The target is a PB1 domain-containing protein from the Opisthorchiidae, a family of flukes, and the sequence here may be just one domain of it. The site is a helical stretch and the loop that follows, and the binder is a 121-residue nanobody.

Target sequence: MPVVKIHLKLPEPKKPEVCRWTPNKPLNDLTIKDIHNRCEKMDDGTYDNYSIRWNDGTDMCLITNNDQLREAIRLQRAKIKDTEEEFSFYVEAHPPVKSAGGRPAARPR

Starting nanobody: QVQLQESGGGLVQAGGSLRLSCAASGTTISSYKMGWYRQAPGKEREFVAAIGLFGSTLYADSVKGRFTISRDNAKNTVYLQMNSLKPEDTAVYYCAVIRRGFRSKDSYGYWGQGTQVTVSS

Computed backbone of the complex, before any changes:
Amino acid sequence: MPVVKIHLKLPEPKKPEVCRWTPNKPLNDLTIKDIHNRCEKMDDGTYDNYSIRWNDGTDMCLITNNDQLREAIRLQRAKIKDTEEEFSFYVEAHPPVKSAGGRPAARPR
Amino acid sequence: QVQLQESGGGLVQAGGSLRLSCAASGTTISSYKMGWYRQAPGKEREFVAAIGLFGSTLYADSVKGRFTISRDNAKNTVYLQMNSLKPEDTAVYYCAVIRRGFRSKDSYGYWGQGTQVTVSS
């Protein structure tokens, strides 16, 4: 059963986090939103912008859409024929760029 | 500016159900993580439930299995379905935009005015 390993880099001073995750769907059906939701659980909802990359052996290739995600999975799968490897993604969390707006409520004690 | 208006609170017998609504204006909630918090008299505000940008959910242990958070981005509204209510659930319930973390007591964002839920034994 394939396992996805998420390497989550958090804004300093937080240390990177790594987790293993077995999606409850086939890997060919995995989406960028699924990776986002997993990262959101890893950082307790602290961040909402993530950059996703995978290592093709030479370069850290950006994944910005589901077609690129499926290609990353296809290419990683082709390489693990002789050994069992995990499917790895390298994710960087970014500080939020937008504000909630509106009038803040008084903080109760 | 964002404004949040909670509704659906009231008096209910233990074991009963209520559905809270949080209507947002001044922004679209699809861009934000949203949550429900509650505060009983003399206590600190506590986390109840949260919903992420793409539908991931989280619940406080005390409500897990009984409460369900949902969102309707087309109606710009967040819901909290509360089943099997207990007297311990009595509190003012607040809807909020989440900025810091789902379970942080200091999830500073914009809060509504709250809606009272009272559960009688």

Numbering is sequential along each chain, with no antibody scheme. Every structure and binding effect here is a computed prediction, not a measurement. Each variant is built from and compared with the reference, the best design so far. Edits always concern the nanobody, whose binding loops are CDR1, CDR2 and CDR3.

What is the predicted net effect of changing serine 31 to threonine, arginine 103 to leucine and tyrosine 110 to phenylalanine? A net loss in binding. In the reference, Ser31 of CDR1 and Arg103 of CDR3 only graze the target, while Tyr110 lies against target Gly101, Gly102 and Arg103, hydrogen bonding to the glycines' backbone. Phenylalanine lacks the hydroxyl for that, but the variant has no reliable pose, and no single edit can be blamed.

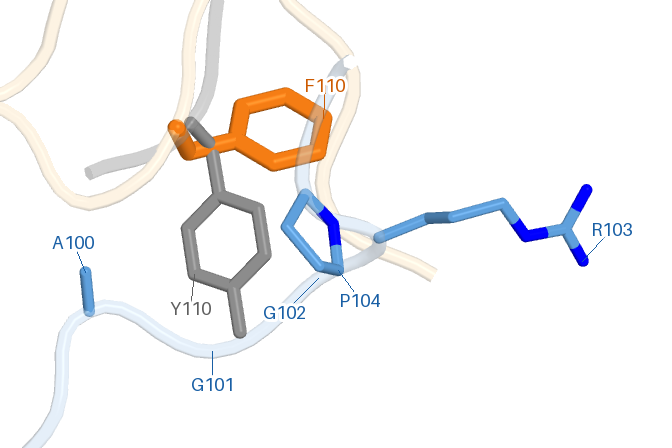
Tyrosine 110 to phenylalanine, overlaid on the reference pose near target Gly101 to Arg103, with the old side chain gray, the new orange and target residues blue. Here and below, any dashes link polar atoms that lie close in one sampled model; a bond that most other predictions lack is treated as absent in the text.

Would leucine 53 to isoleucine, phenylalanine 54 to lysine and phenylalanine 102 to aspartate make predicted binding worse or better? Worse. In CDR2, Leu53 rests on target Asp48, and Phe54 on target Lys33 and His36. Phe102 of CDR3 covers target Glu40, Asp44 and Gly45. Both rings give way to charges that like-charged neighbors may repel, and the placement becomes uncertain.

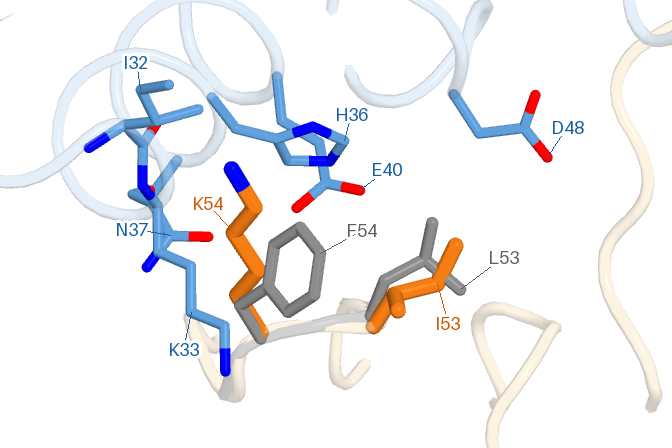
Phenylalanine 54 to lysine and leucine 53 to isoleucine, overlaid on the reference pose by target Lys33, His36 and Asp48.

With arginine 99 to aspartate and glycine 101 to asparagine, is the nanobody predicted to bind more tightly? No, less tightly. Both CDR3 residues skim the target's loop around Thr46. Added negative charge may suit that acidic loop poorly, and asparagine may restrict the turn, though no dependable pose confirms either idea.

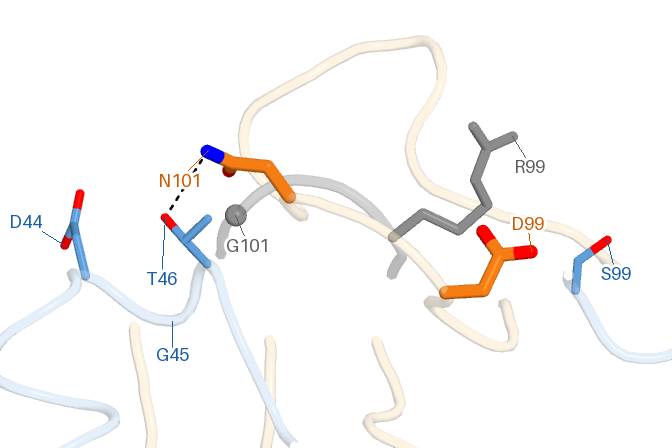
Arginine 99 to aspartate and glycine 101 to asparagine, with target Asp44, Gly45 and Thr46.

What net effect is computed for lysine 33 to arginine with phenylalanine 102 to leucine? A net loss. The nanobody's Lys33, in CDR1, hydrogen bonds to the backbone of target Gly45, which Phe102 also touches. Charge and hydrophobicity survive these edits but a clear pose does not, suggesting that shape matters at one or both positions.

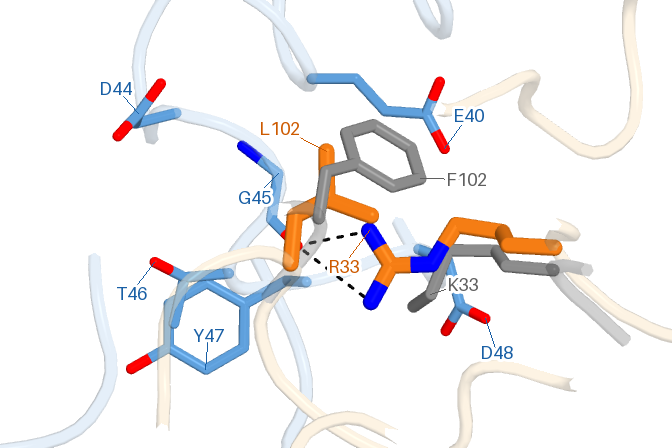
Lysine 33 to arginine and phenylalanine 102 to leucine, with target Glu40 and Asp44 to Asp48.

Hypothetically, would leucine 53 to aspartate, glycine 101 to aspartate and tyrosine 110 to glutamate worsen or improve modelled binding? They worsen it. The first two bring carboxylates toward target Asp48 and Asp44, and the third removes the tyrosine ring. Repulsion plausibly explains why the nanobody finds no settled position.

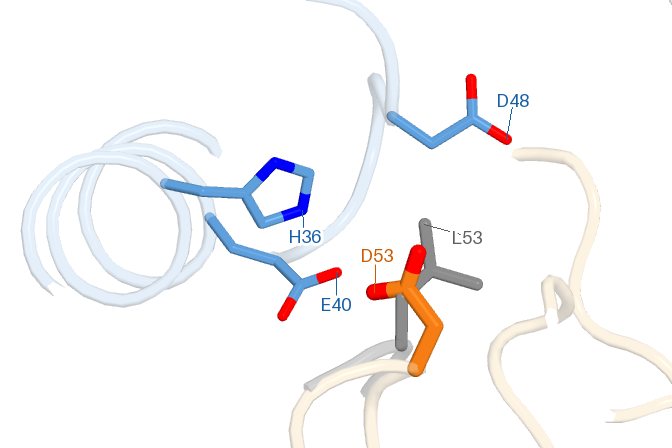
Leucine 53 to aspartate, overlaid on the reference pose by target His36, Glu40 and Asp48.

Do glycine 52 to histidine and phenylalanine 54 to leucine give tighter predicted binding? No, weaker. Gly52 sits close to target Glu40, where histidine may lack room, and leucine offers the target helix less flat surface than Phe54. The variant's own contacts cannot be assigned reliably.

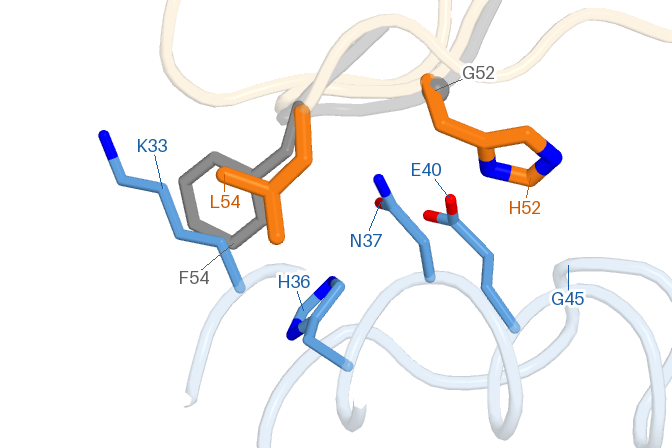
Phenylalanine 54 to leucine and glycine 52 to histidine, overlaid on the reference pose by target Lys33, His36 and Glu40.

What is the predicted net effect of tyrosine 32 to lysine with serine 56 to glycine? A net gain. In CDR1, Tyr32 leans on target Ser99, whereas lysine makes no lasting contact. In CDR2, Ser56 rests against target Asn37, and glycine hydrogen bonds to it through the backbone instead.

The pose also shifts. The nanobody's Lys33 gains a salt bridge to target Asp48, Leu53 gains a backbone hydrogen bond to target Glu40, and Phe54 leaves target Lys33 and touches Glu40. Tyr110 loses its packing against target Arg103. A closer fit to the acidic residues may explain the gain, though neither edit is tested alone. Both carry forward into the new reference.

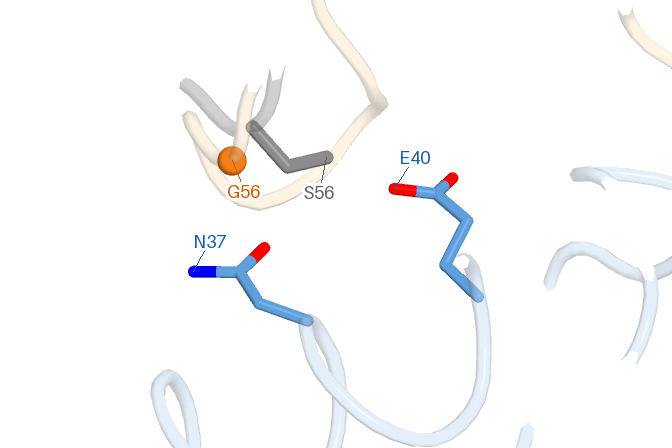
Serine 56 to glycine, with target Asn37 and Glu40.

Would arginine 103 to glutamate and tyrosine 108 to phenylalanine leave predicted binding worse or better? Much worse. The nanobody's Arg103 now lies against target Asp44 and hydrogen bonds to it through the backbone, while Tyr108 of CDR3 has no stable contact. No trustworthy pose emerges, and placing one acid beside another is the likelier cause.

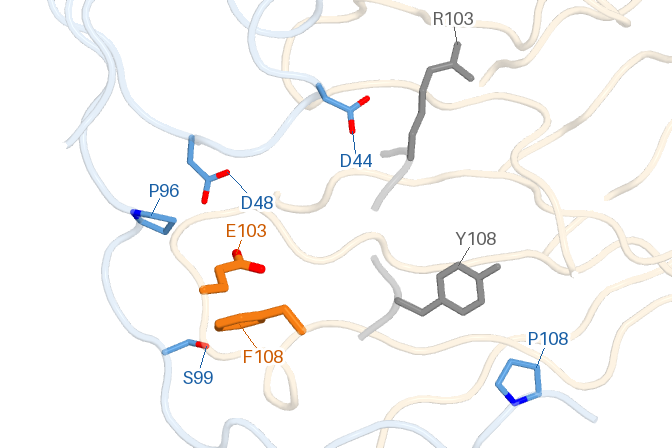
Arginine 103 to glutamate and tyrosine 108 to phenylalanine, overlaid on the reference pose with target Asp44 and Pro108.

Does phenylalanine 54 to glutamine tighten modelled binding? No, it weakens it greatly. The ring nestles among target His36, Glu40 and Tyr50, while its backbone bonds to target Asn37. Glutamine could keep that bond, yet this single edit leaves the pose unresolved, so the aromatic side chain appears to be an anchor.

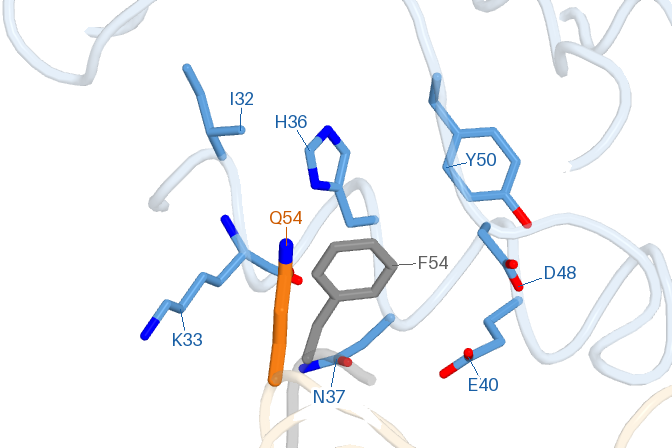
Phenylalanine 54 to glutamine, overlaid on the reference pose by target His36, Asn37, Glu40 and Tyr50.

What net effect is predicted for leucine 53 to arginine with phenylalanine 54 to valine? A large loss. Arginine might pair with target Asp48, which Leu53 touches, but valine is probably too short to fill the ring's place on the helix. With no credible pose, any benefit of the charge stays hidden.

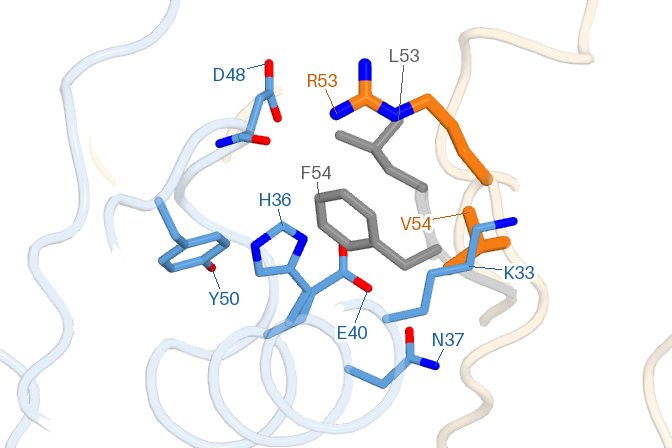
Phenylalanine 54 to valine and leucine 53 to arginine, overlaid on the reference pose by target His36, Asp48 and Tyr50.

Would glycine 101 to glutamate and phenylalanine 102 to asparagine make computed binding worse or better? Far worse. Phe102 both covers the target loop and pairs backbone to backbone with target Asp44. A small polar replacement, with a new acid next door, may undo that fit, and the complex is no longer well defined.

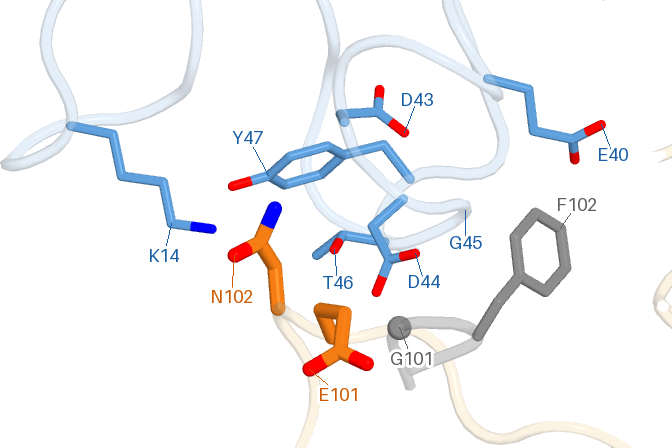
Phenylalanine 102 to asparagine and glycine 101 to glutamate, overlaid on the reference pose by target Glu40, Asp44 and Gly45.

With leucine 53 to histidine, phenylalanine 54 to leucine and glycine 109 to alanine, is tighter binding expected? No, much weaker. Gly109 of CDR3 makes no persistent contact, while the other two sit on target Asp48 and the helix. The placement is uncertain, as in the earlier variants lacking Phe54, which suggests hydrophobicity alone cannot replace the ring.

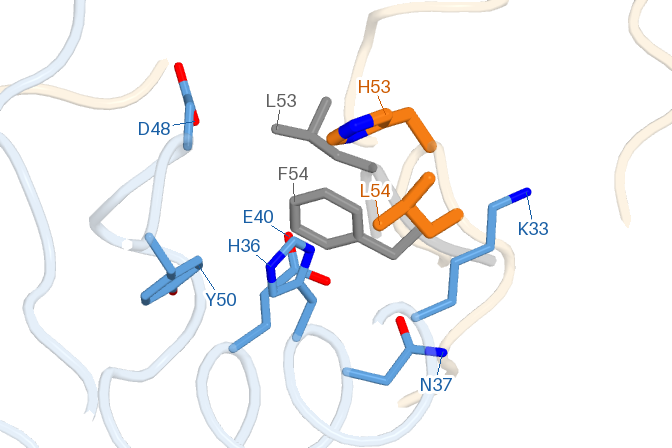
Phenylalanine 54 to leucine and leucine 53 to histidine, overlaid on the reference pose by target His36, Glu40 and Asp48.

What is the computed net effect of arginine 103 to leucine on its own? A net loss. Leucine keeps both the packing and the backbone hydrogen bond with target Asp44, although the nanobody's Lys33 stops resting on target Gly45. The contacts explain little, but lost attraction to an acidic patch would fit both this result and the glutamate variant.

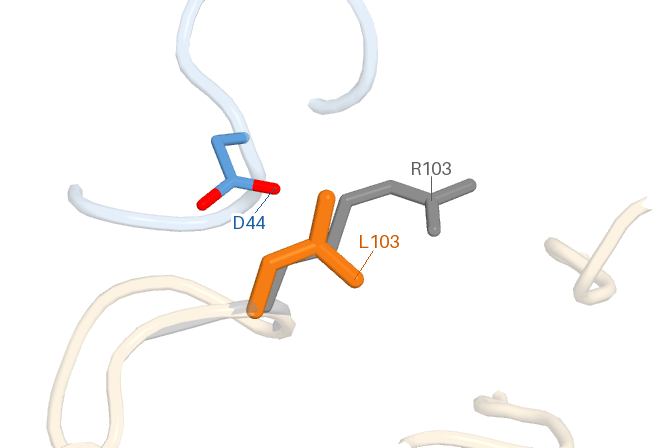
Arginine 103 to leucine, beside target Asp44.

Would leucine 53 to isoleucine, phenylalanine 54 to arginine and phenylalanine 102 to leucine worsen or improve predicted binding? They worsen it sharply. The rings on the target's helix and loop disappear together, and the side chain by target Asp48 branches differently. No convincing pose remains, probably because too much packing is lost.

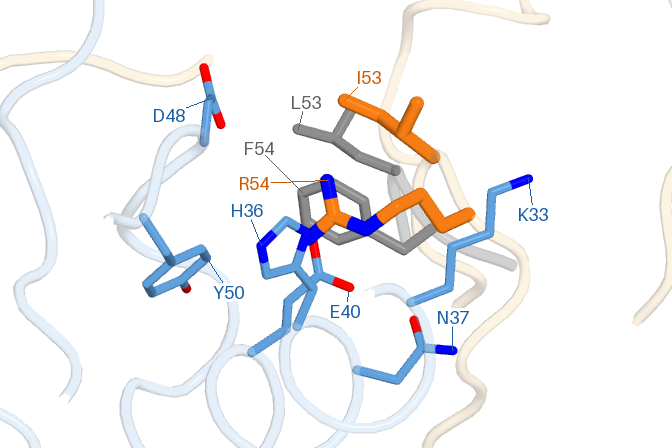
Phenylalanine 54 to arginine and leucine 53 to isoleucine, overlaid on the reference pose by target His36, Asp48 and Tyr50.

Do isoleucine 98 to valine, tyrosine 108 to phenylalanine and tyrosine 110 to asparagine give tighter predicted binding? Yes, tighter. None of these CDR3 positions holds the target steadily before or after, and the nanobody's Lys33 loses its packing on target Gly45. The contacts do not explain the gain, which may come from how the loop is supported. All three edits join the reference.

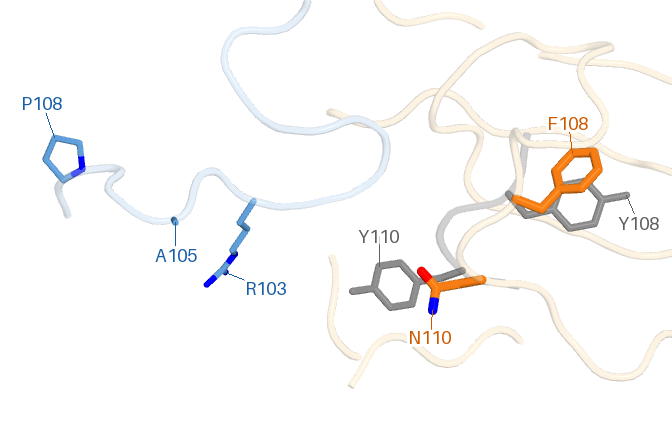
Tyrosine 110 to asparagine and tyrosine 108 to phenylalanine, with target Arg103, Ala105 and Pro108.

What net effect is predicted for arginine 99 to threonine? A net gain. Neither side chain keeps a firm contact from this CDR3 position. Elsewhere, Phe54 trades target Tyr50 for target Lys33, and Gly56 loses its bond to target Asn37. The benefit belongs to this edit but seems indirect, perhaps through loop shape. Thr99 is carried forward.

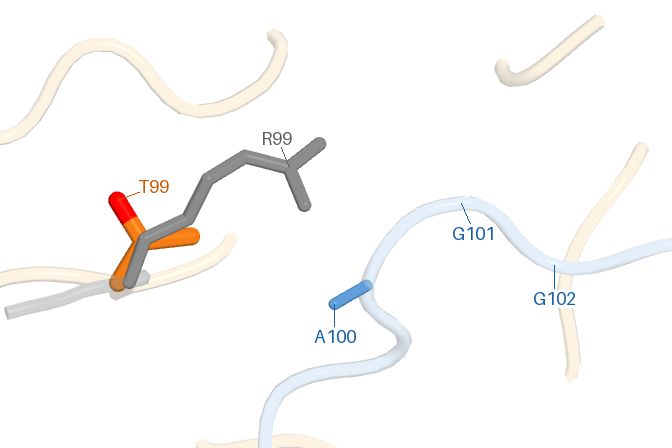
Arginine 99 to threonine, with target Ala100, Gly101 and Gly102.

Would leucine 53 to phenylalanine, phenylalanine 102 to tryptophan and serine 104 to aspartate make modelled binding worse or better? Much worse. Bulkier side chains may crowd target Asp48 and Gly45, and Ser104 of CDR3, which just brushes target Asp44, becomes a like charge. The pose is too uncertain to separate these causes.

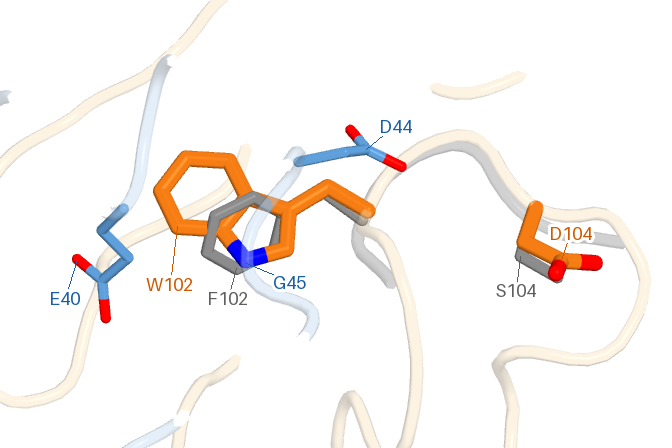
Phenylalanine 102 to tryptophan and serine 104 to aspartate, overlaid on the reference pose by target Glu40, Asp44 and Gly45.

With arginine 100 to proline, phenylalanine 102 to tyrosine and arginine 103 to lysine, is predicted binding tighter? No, far weaker. Arg100 only grazes target Thr46, but proline could distort the CDR3 backbone that bonds to target Asp44. Tyrosine and lysine are mild changes, yet without a reliable pose neither can be cleared.

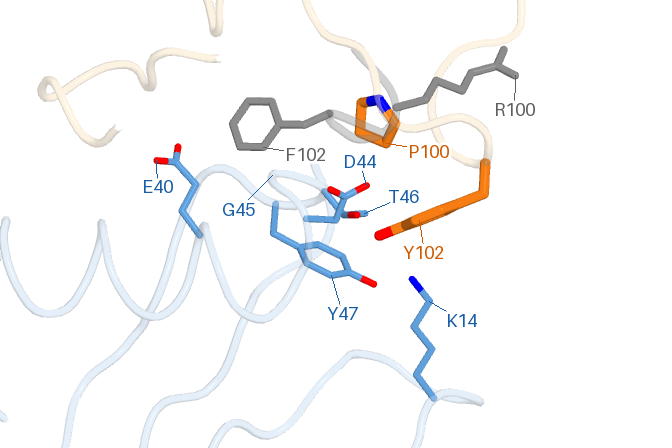
Phenylalanine 102 to tyrosine and arginine 100 to proline, overlaid on the reference pose by target Asp44, Gly45 and Thr46.

The best design overall carries Lys32, Gly56, Val98, Thr99, Phe108 and Asn110. It is predicted to bind far better than the starting nanobody, with a confidently modelled interface.

Final nanobody: QVQLQESGGGLVQAGGSLRLSCAASGTTISSKKMGWYRQAPGKEREFVAAIGLFGGTLYADSVKGRFTISRDNAKNTVYLQMNSLKPEDTAVYYCAVVTRGFRSKDSFGNWGQGTQVTVSS

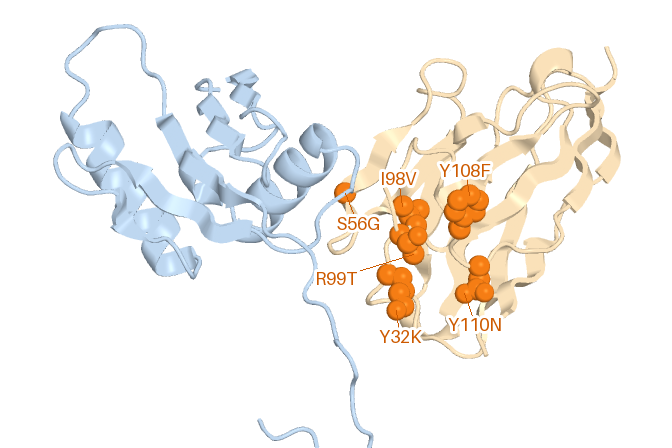
The final complex, with the target pale blue, the nanobody pale orange and side chains that differ from the start as orange spheres.

For this target, the predictions favor two phenylalanines on the nanobody: Phe54 against target Lys33 and His36, and Phe102 across target Glu40, Asp44 and Gly45. Only Phe54 is tested alone, but every variant replacing either fares worse. They also favor positive side chains facing the acidic loop, with the nanobody's Lys33 reaching target Gly45 and Asp48, and its Arg103 beside target Asp44. Leucines supply further packing, Leu53 on target Asp48 and Leu58 on target Lys41, while backbone hydrogen bonds tie positions 53 and 54 to target Glu40 and Asn37, and 102 and 103 to target Asp44.

The changes to avoid, on these predictions, are removing either ring, adding acids near the acidic loop and, more tentatively, enlarging the nanobody's Gly52 or Gly101. The predicted gains come from leaving the core side chains intact and editing the positions around them.